# Substitutions in a minibinder for shikimate kinase

The target is shikimate kinase from a Lachnospiraceae bacterium.

Target sequence: MDKRKNIVLIGFMGCGKTTLGKKLSQKLKYNFIDTDRYIEHKEGTSIAQMFQDKGEAYFRDLEKNAVEILSKEGGNIIATGGGIIKNEENMCMLKKAGIIVYLKSTPEHIYRNIGDDVTRPLLQGDDKLSIIRRLMEERKSLYEKYADVTVCVHGGDVNHITEKIEREVNKYNEKDLHNTRAKS

Starting binder sequence: QRDDAIVAALLKAFNREEREALLELFLFDPDKFYFFITALRKSGNPERVVRRLFRFLRRYFRRRRRQ

In silico complex, binder last:
Amino acid sequence: MDKRKNIVLIGFMGCGKTTLGKKLSQKLKYNFIDTDRYIEHKEGTSIAQMFQDKGEAYFRDLEKNAVEILSKEGGNIIATGGGIIKNEENMCMLKKAGIIVYLKSTPEHIYRNIGDDVTRPLLQGDDKLSIIRRLMEERKSLYEKYADVTVCVHGGDVNHITEKIEREVNKYNEKDLHNTRAKS
Amino acid sequence: QRDDAIVAALLKAFNREEREALLELFLFDPDKFYFFITALRKSGNPERVVRRLFRFLRRYFRRRRRQ
Repeated sequence: MDKRKNIVLIGFMGCGKTTLGKKLSQKLKYNFIDTDRYIEHKEGTSIAQMFQDKGEAYFRDLEKNAVEILSKEGGNIIATGGGIIKNEENMCMLKKAGIIVYLKSTPEHIYRNIGDDVTRPLLQGDDKLSIIRRLMEERKSLYEKYADVTVCVHGGDVNHITEKIEREVNKYNEKDLHNTRAKS
Repeated sequence: QRDDAIVAALLKAFNREEREALLELFLFDPDKFYFFITALRKSGNPERVVRRLFRFLRRYFRRRRRQ
């Protein structure tokens, strides 16, 4: 059994959880797990189809089960589905088994990353950016509540940001090890 | 495709606050967002799907207290 703590990535849709998570897993020799893909693979169908066929509560139970399994493992980089942050029980399990890393973005970074295909009918141009900015501000305290580590992801390429994540996780681990030794 | 244009037209019937709530839903709970989009695309009665979405958004707005 891998003894390394999990690294759990949280953040808004479009913050780079998958891209950064895959790069980080390669660098640290961790397994990469996307919770939504993990559930879809196990069920053999899409999340949208699960909602349609069996409802939201069914999917949320599968989500809880996935979190329970992953929280008993180590050595995983876990990219969380965007809705997981709203479930306190799931977040508490993930936090006990790992280090929660908030991938903090700017509204401009999110705007560029979420694309237009699905969101175009909702909001356009400068309105979309201003709305994203307000929504991010209203919700940042929820991410900050669970984060052990916060990393800004808007100012660099993937390699630079991956190095920042590794550095901050290492600093957190050093502090945790120090506290454990002081206790003994 | 034509189904995407129909979905786009229906979503534009929402007011600004409702479109903002949909964007927020996408950013925070994309699984639920894609469920509604998929239901709109597949529906022979898209007005019924929109009414379900309006009811969901109203409950979502009540649960989301401003901080």

All structures and binding effects described here are predicted by computation, not measured in a laboratory.

## D29N + F35Q

Binder Asp29, in a loop, forms a salt bridge with target Arg60 while lying near target Glu56. Binder Phe35, in helix 3, rests on target Phe51 and Gln52. What happens when both become amides?

Result: The variant is predicted to destabilize the complex, and no reliable pose emerges. Losing the salt bridge, the aromatic packing or both may be responsible. The starting design remains the parent sequence, the best so far and the basis for the next variant.

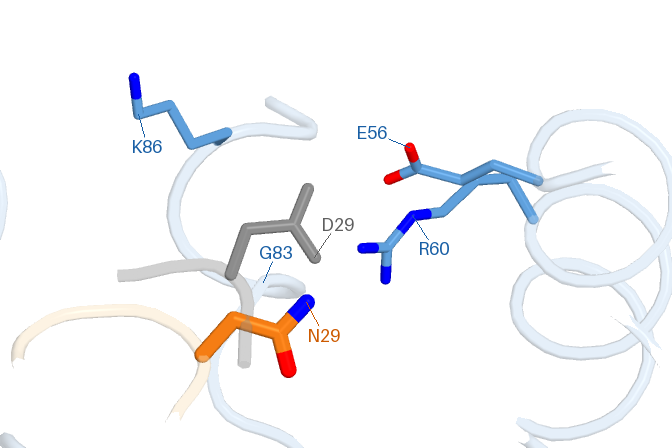
D29N near target Glu56, Arg60 and Lys86, with the old side chain gray, the new one orange and target residues blue. Dashes in these pictures mark polar contacts in a single prediction; some don't hold up in repeat predictions, and the text doesn't count them.

## A8M + F35H

Binder Ala8, in helix 1, touches target Pro121, and binder Phe35 meets target Phe51 and Gln52. How do methionine and histidine compare?

Result: The score is essentially unchanged, so the parent sequence stays. Met8 still touches Pro121, while His35 hydrogen-bonds to target Glu40 and packs against target Ile47. These contacts may offset those lost, including two from helix 1.

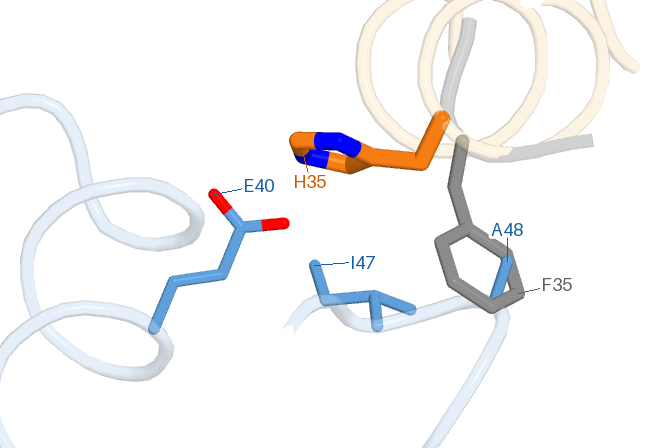
F35H with target Glu40, Ile47 and Ala48, the old binder overlaid on the new pose.

## L11G + D31E

Binder Leu11, in helix 1, contacts target Leu122. Binder Asp31, in helix 3, lies against target Ile47, Phe51 and Phe59, near the acidic Asp36 and Glu63. What follows from removing one side chain and lengthening the other?

Result: Predicted stability is about the same, and neither substitution is kept. Gly11 gives up Leu122. Glu31 adds a hydrogen bond to the target Gly82 backbone, perhaps compensating, but still places a negative charge among acids.

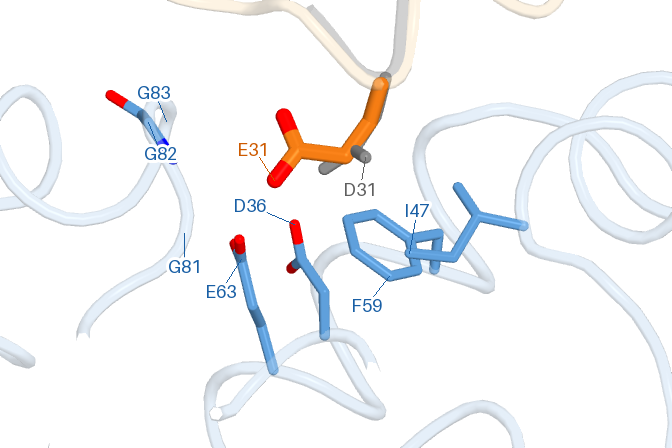
D31E among target Asp36, Ile47, Phe59, Glu63 and Gly82.

## R19M + F26Y

In binder helix 2, Arg19 packs against target Leu122 and hydrogen-bonds to its backbone. Binder Phe26 sits on target Met13, Ile114 and Thr119. Does trading a charge for a thioether and adding a hydroxyl matter?

Result: The variant ties with the parent sequence, which is retained. Met19 loses the hydrogen bond but lies against target Pro121 and Leu122. Tyr26 keeps all three partners and adds Leu122, suggesting room for the hydroxyl.

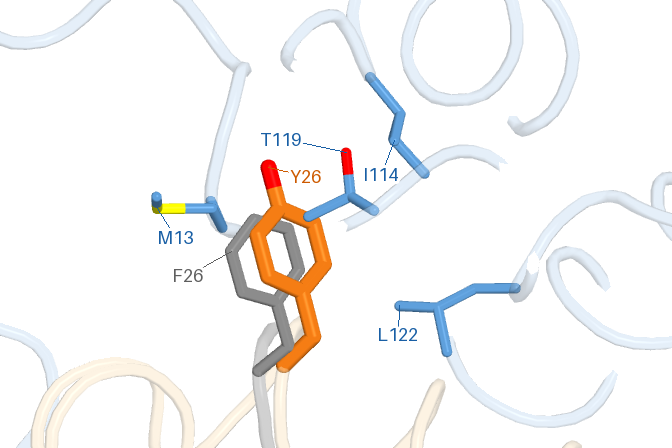
F26Y beside target Met13, Ile114, Thr119 and Leu122.

## R19K + T38W

Binder Arg19 engages target Leu122, whereas binder Thr38, in helix 3, only grazes target Ala48. What do lysine and tryptophan do here?

Result: This pair is predicted to stabilize the complex and becomes the parent sequence. Lys19 lies along target Leu122 and Leu123, and Trp38 covers target Ala48 and Gln52. Binder Leu23 also gains contacts. The broad indole plausibly buries unused surface, though the two substitutions cannot be credited separately.

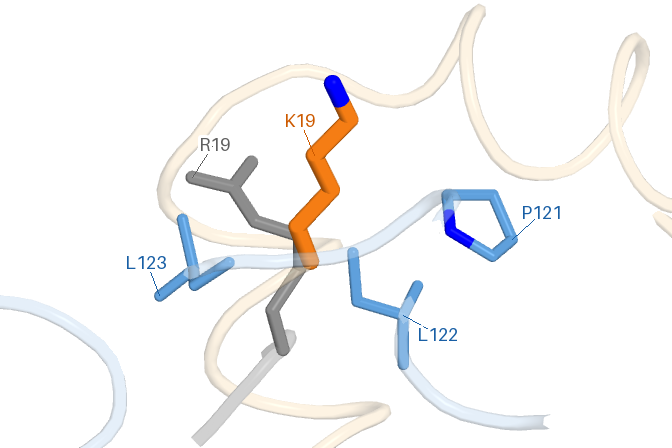
R19K next to target Pro121, Leu122 and Leu123.

## P30S

Binder Pro30 starts helix 3 and touches target Met13. Is its rigid ring needed?

Result: Predicted stability hardly changes, and proline stays. Ser30 maintains the Met13 contact. Both residues suit the first turn of a helix, which may explain the tolerance.

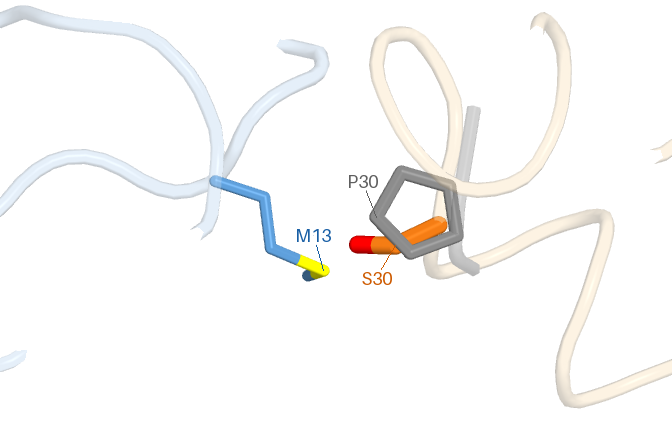
P30S beside target Met13.

## K12H + F28N

Binder Lys12, in helix 1, contacts target Pro121. Binder Phe28, ending helix 2, packs against target Lys86 and Arg139, with a backbone hydrogen bond to Lys86. How do histidine and asparagine fare?

Result: The variant is level by the score and is set aside. His12 only brushes Pro121. Asn28 keeps the backbone bond, touches target Leu135 and hydrogen-bonds to Arg139, so a polar contact may substitute for the ring.

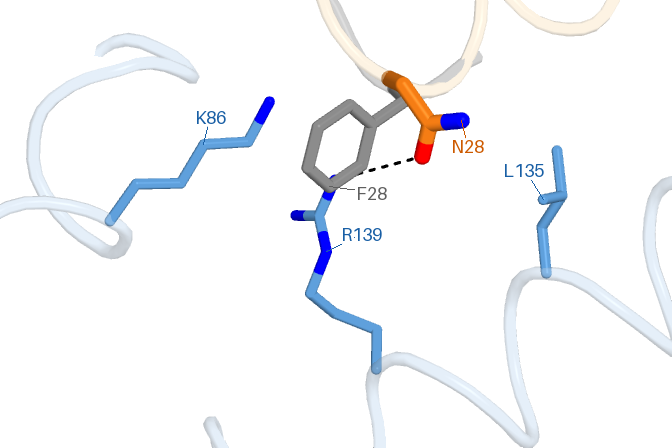
F28N with target Lys86, Leu135 and Arg139.

## K19L + L23F

Binder Lys19 spans target Leu122 and Leu123. One turn along helix 2, binder Leu23 meets target Thr119, Lys128 and Ile131. What does more hydrophobic bulk do?

Result: The variant is inferior by the score and is dropped. Phe23 reaches more target residues, including Ile114 and Ile132, but Leu19 holds only Leu122. Binder Glu20 also loses its salt bridge to target Arg134. The ring may displace its neighbors, offsetting its own extra packing.

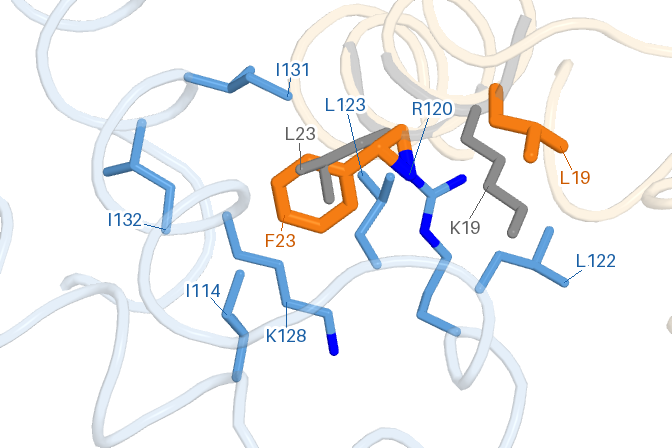
L23F and K19L among target Ile114, Leu122, Leu123, Lys128, Ile131 and Ile132.

## K19R + W38K

Binder Lys19 contacts target Leu122 and Leu123, and binder Trp38 covers target Ala48 and Gln52. What if arginine returns and lysine replaces the indole?

Result: Predicted stability falls, so the parent sequence stands. Arg19 touches only Leu122. Lys38 keeps Ala48 and hydrogen-bonds to target Gln49, but leaves Gln52. Reduced packing at either position could explain the decline, as could the lost salt bridge between binder Arg16 and target Asp127.

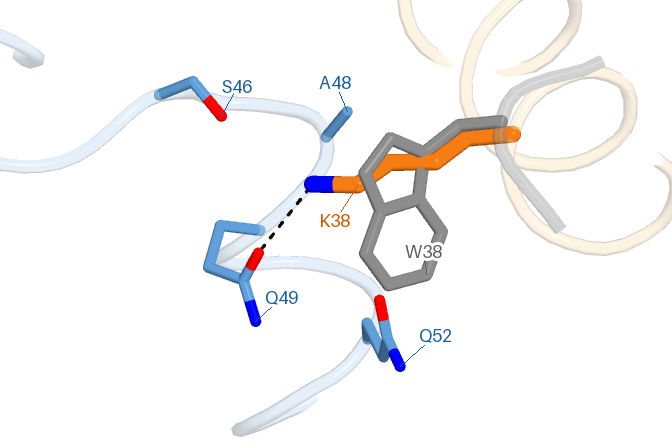
W38K near target Ala48, Gln49 and Gln52.

## L27F + D31Q

Binder Leu27, in helix 2, sits among target Phe12, Ile132 and Leu135. Binder Asp31 pairs with target Arg60 but lies near target Asp36 and Glu63. What comes of enlarging the first and neutralizing the second?

Result: The variant is superior by the score, and both substitutions enter the parent sequence. Phe27 adds target Met13 and Ile114 to its partners. Gln31 hydrogen-bonds to Asp36 and Arg60 and packs against target Ile47 and Phe59. An amide both donates and accepts hydrogen bonds, which should suit this mixture of charges, while the ring probably fills its pocket better.

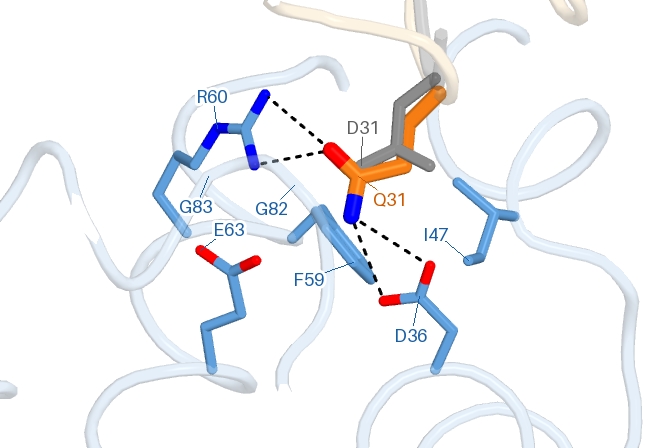
D31Q among target Asp36, Ile47, Phe59, Arg60 and Glu63.

## A8V + R64V

Binder Ala8 touches target Pro121, and binder Arg64, in helix 4, forms a salt bridge with target Glu138. What is the effect of valine at both?

Result: No clear change in stability is predicted, and neither is adopted. Val8 stays on Pro121, while Val64 has no lasting target contact. The salt bridge seems dispensable, perhaps because water competes for such charges.

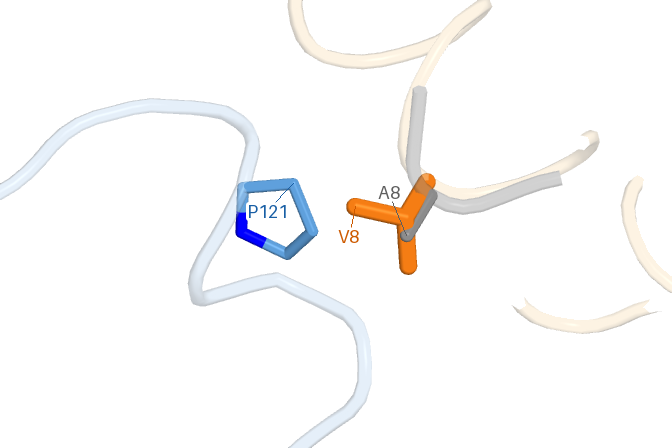
A8V beside target Pro121.

## K19Y + Q31K

Binder Lys19 lies along target Leu122 and Leu123, and binder Gln31 hydrogen-bonds to target Asp36 and Arg60. How do a ring at 19 and a positive charge at 31 behave?

Result: The pair is predicted to destabilize the complex greatly and is discarded. No trustworthy pose is available to explain why. Lys31 might be repelled by Arg60, or Tyr19 might fit poorly.

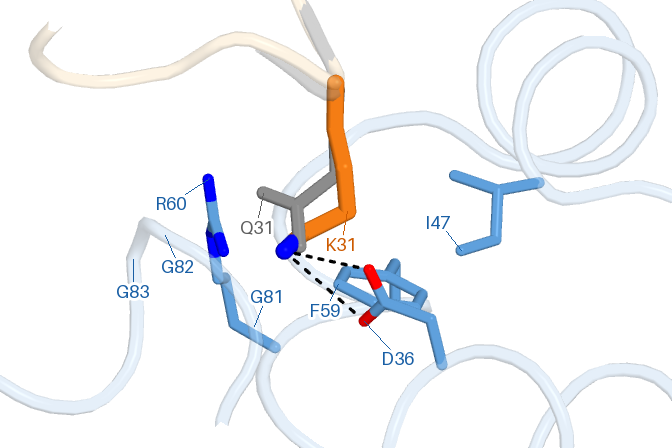
Q31K with target Asp36, Ile47, Phe59 and Arg60.

## L11M + F28I

Binder Leu11 contacts target Pro121 and Leu122. Binder Phe28 packs against target Leu135 and Arg139, its backbone bonded to target Lys86. What do two different hydrophobic shapes bring?

Result: A more stable complex is predicted, making this variant the parent sequence. Met11 keeps both partners. Ile28 rests on Leu135, with a backbone hydrogen bond to Arg139, and binder Gln31 gains target Phe51. The contacts do not clearly explain the gain, although a subtly better fit is possible.

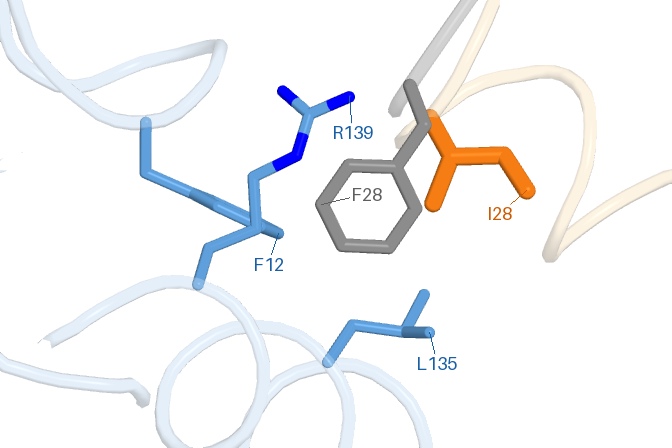
F28I near target Phe12, Leu135 and Arg139.

## D29S + Q31R

Binder Asp29 pairs with target Arg60, while binder Gln31 now hydrogen-bonds to target Asp36, Arg60 and Glu63. How does the complex respond to serine and arginine?

Result: By the score the variant is far inferior, and it is abandoned. The pose shifts, and Ser29 makes no persistent contact. Arg31 forms salt bridges with Asp36 and Glu63, but neither position engages Arg60 any longer. Removing that arginine's partner while placing a positive charge nearby probably outweighs the new bridges.

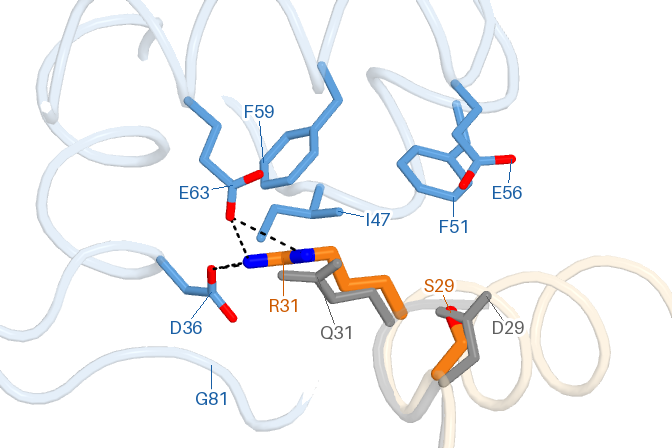
Q31R and D29S with target Asp36, Phe51, Glu56, Phe59 and Glu63.

## A8I + Q31D

Binder Ala8 now only skims target Pro121, and binder Gln31 links target Asp36, Arg60 and Glu63. What happens with isoleucine at 8 and aspartate restored at 31?

Result: The substitutions are predicted to destabilize the complex and are not kept. Ile8 makes only glancing contact. Asp31 regains its salt bridge with Arg60 but again faces two acids. Since other side chains at 8 appeared in neutral variants, that repulsion is the likelier cause.

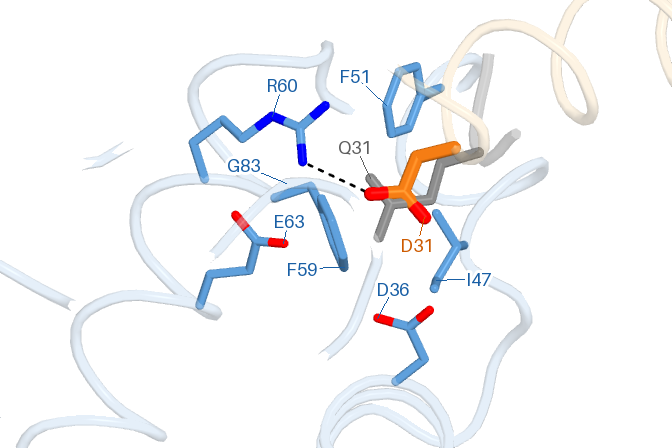
Q31D among target Asp36, Phe51, Phe59, Arg60 and Glu63.

## F26M + I28W

Binder Phe26 sits on target Met13, Ile114 and Thr119, and binder Ile28 rests on target Leu135. What if position 26 loses its ring and position 28 gains a large one?

Result: The score marks this variant as inferior, leaving the parent sequence in place. Met26 loses Ile114. Trp28 leaves Leu135 for target Lys86, Arg139 and Leu142, and binder Leu23 loses two partners. The new contacts may not repay the disrupted packing along helix 2.

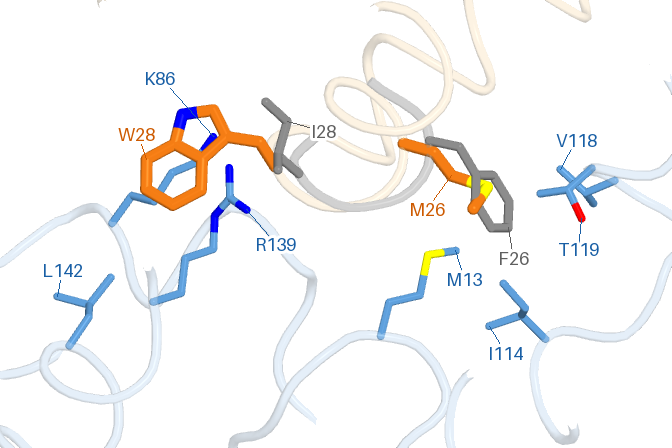
F26M and I28W with target Met13, Lys86, Ile114, Thr119, Arg139 and Leu142.

## L23H + K42T

Binder Leu23 nestles against target Thr119, Leu122 and Lys128. Binder Lys42, in helix 3, scarcely reaches target Gln49. How do histidine and threonine perform?

Result: A large destabilization is predicted, and the variant is rejected. His23 contacts target Leu123 and Ile131 instead, binder Lys19 loses both its leucine partners, and Thr42 has no steady partner. Because Lys42 made so little contact, a polar ring in the greasy site at 23 is the more probable cause.

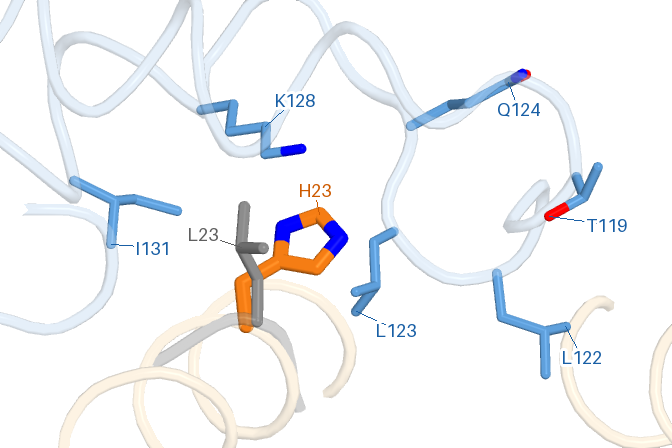
L23H near target Thr119, Leu122, Leu123, Lys128 and Ile131.

## L22F

Binder Leu22, in helix 2, packs against target Leu122. What does phenylalanine do in its place?

Result: This single substitution is predicted to stabilize the complex and is carried forward. Phe22 has the same partner, so the contacts alone do not explain the gain. Its ring may cover Leu122 more fully or brace the binder's own fold.

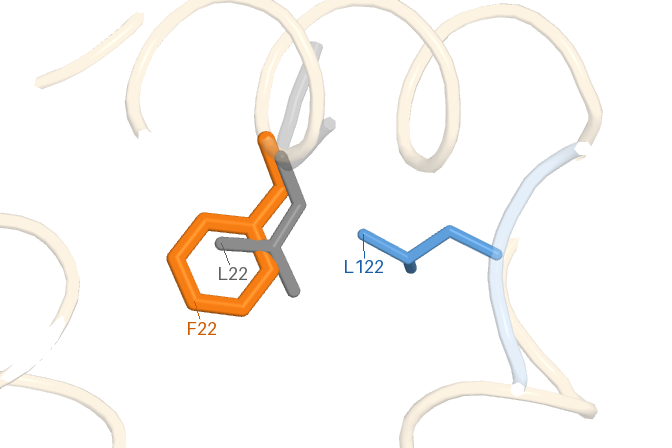
L22F against target Leu122.

## The best design and what the target favors

The best design carries L11M + R19K + L22F + L27F + F28I + D31Q + T38W. It is far superior to the start by the score, and its interface is predicted with confidence.

Final binder sequence: QRDDAIVAALMKAFNREEKEAFLELFFIDPQKFYFFIWALRKSGNPERVVRRLFRFLRRYFRRRRRQ

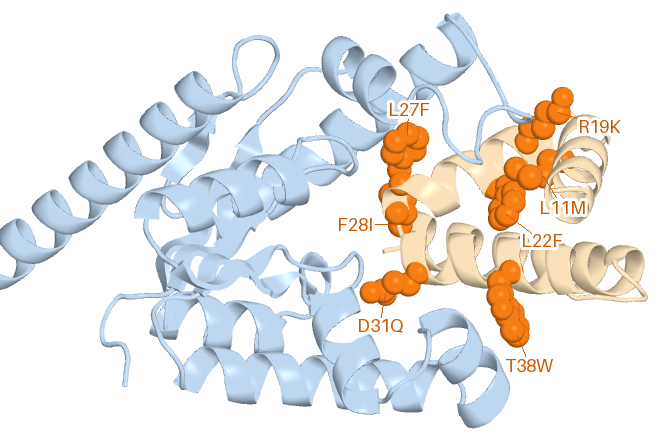
The whole final complex, with the target pale blue, the binder pale orange and side chains that differ from the start as orange spheres.

The predictions favor a hydrophobic face on binder helix 2. Binder Phe22, Leu23 and the long chain of Lys19, joined by Met11 from helix 1, cover the target loop around Leu122 and Leu123. Binder Phe26 and Phe27 pack against the target surface formed by Phe12, Met13, Ile114 and Leu135, with the compact Ile28 alongside. Only Phe22 is shown to help on its own, since the other retained substitutions arrive in pairs.

At binder position 31, the predictions favor a neutral amide that can hydrogen-bond to target Asp36, Arg60 and Glu63, with binder Asp29 kept as the partner of Arg60. Farther along helix 3, they favor the broad rings of Phe35 and Trp38 over target Ala48, Phe51 and Gln52. Binder positions 8, 30 and 64 appear tolerant.

The features to avoid, each inferred from paired substitutions, are a charge at binder position 31 (especially a positive one), loss of the acid at 29, a ring at 23 (especially a polar one), and tryptophan at 28 combined with loss of the ring at 26.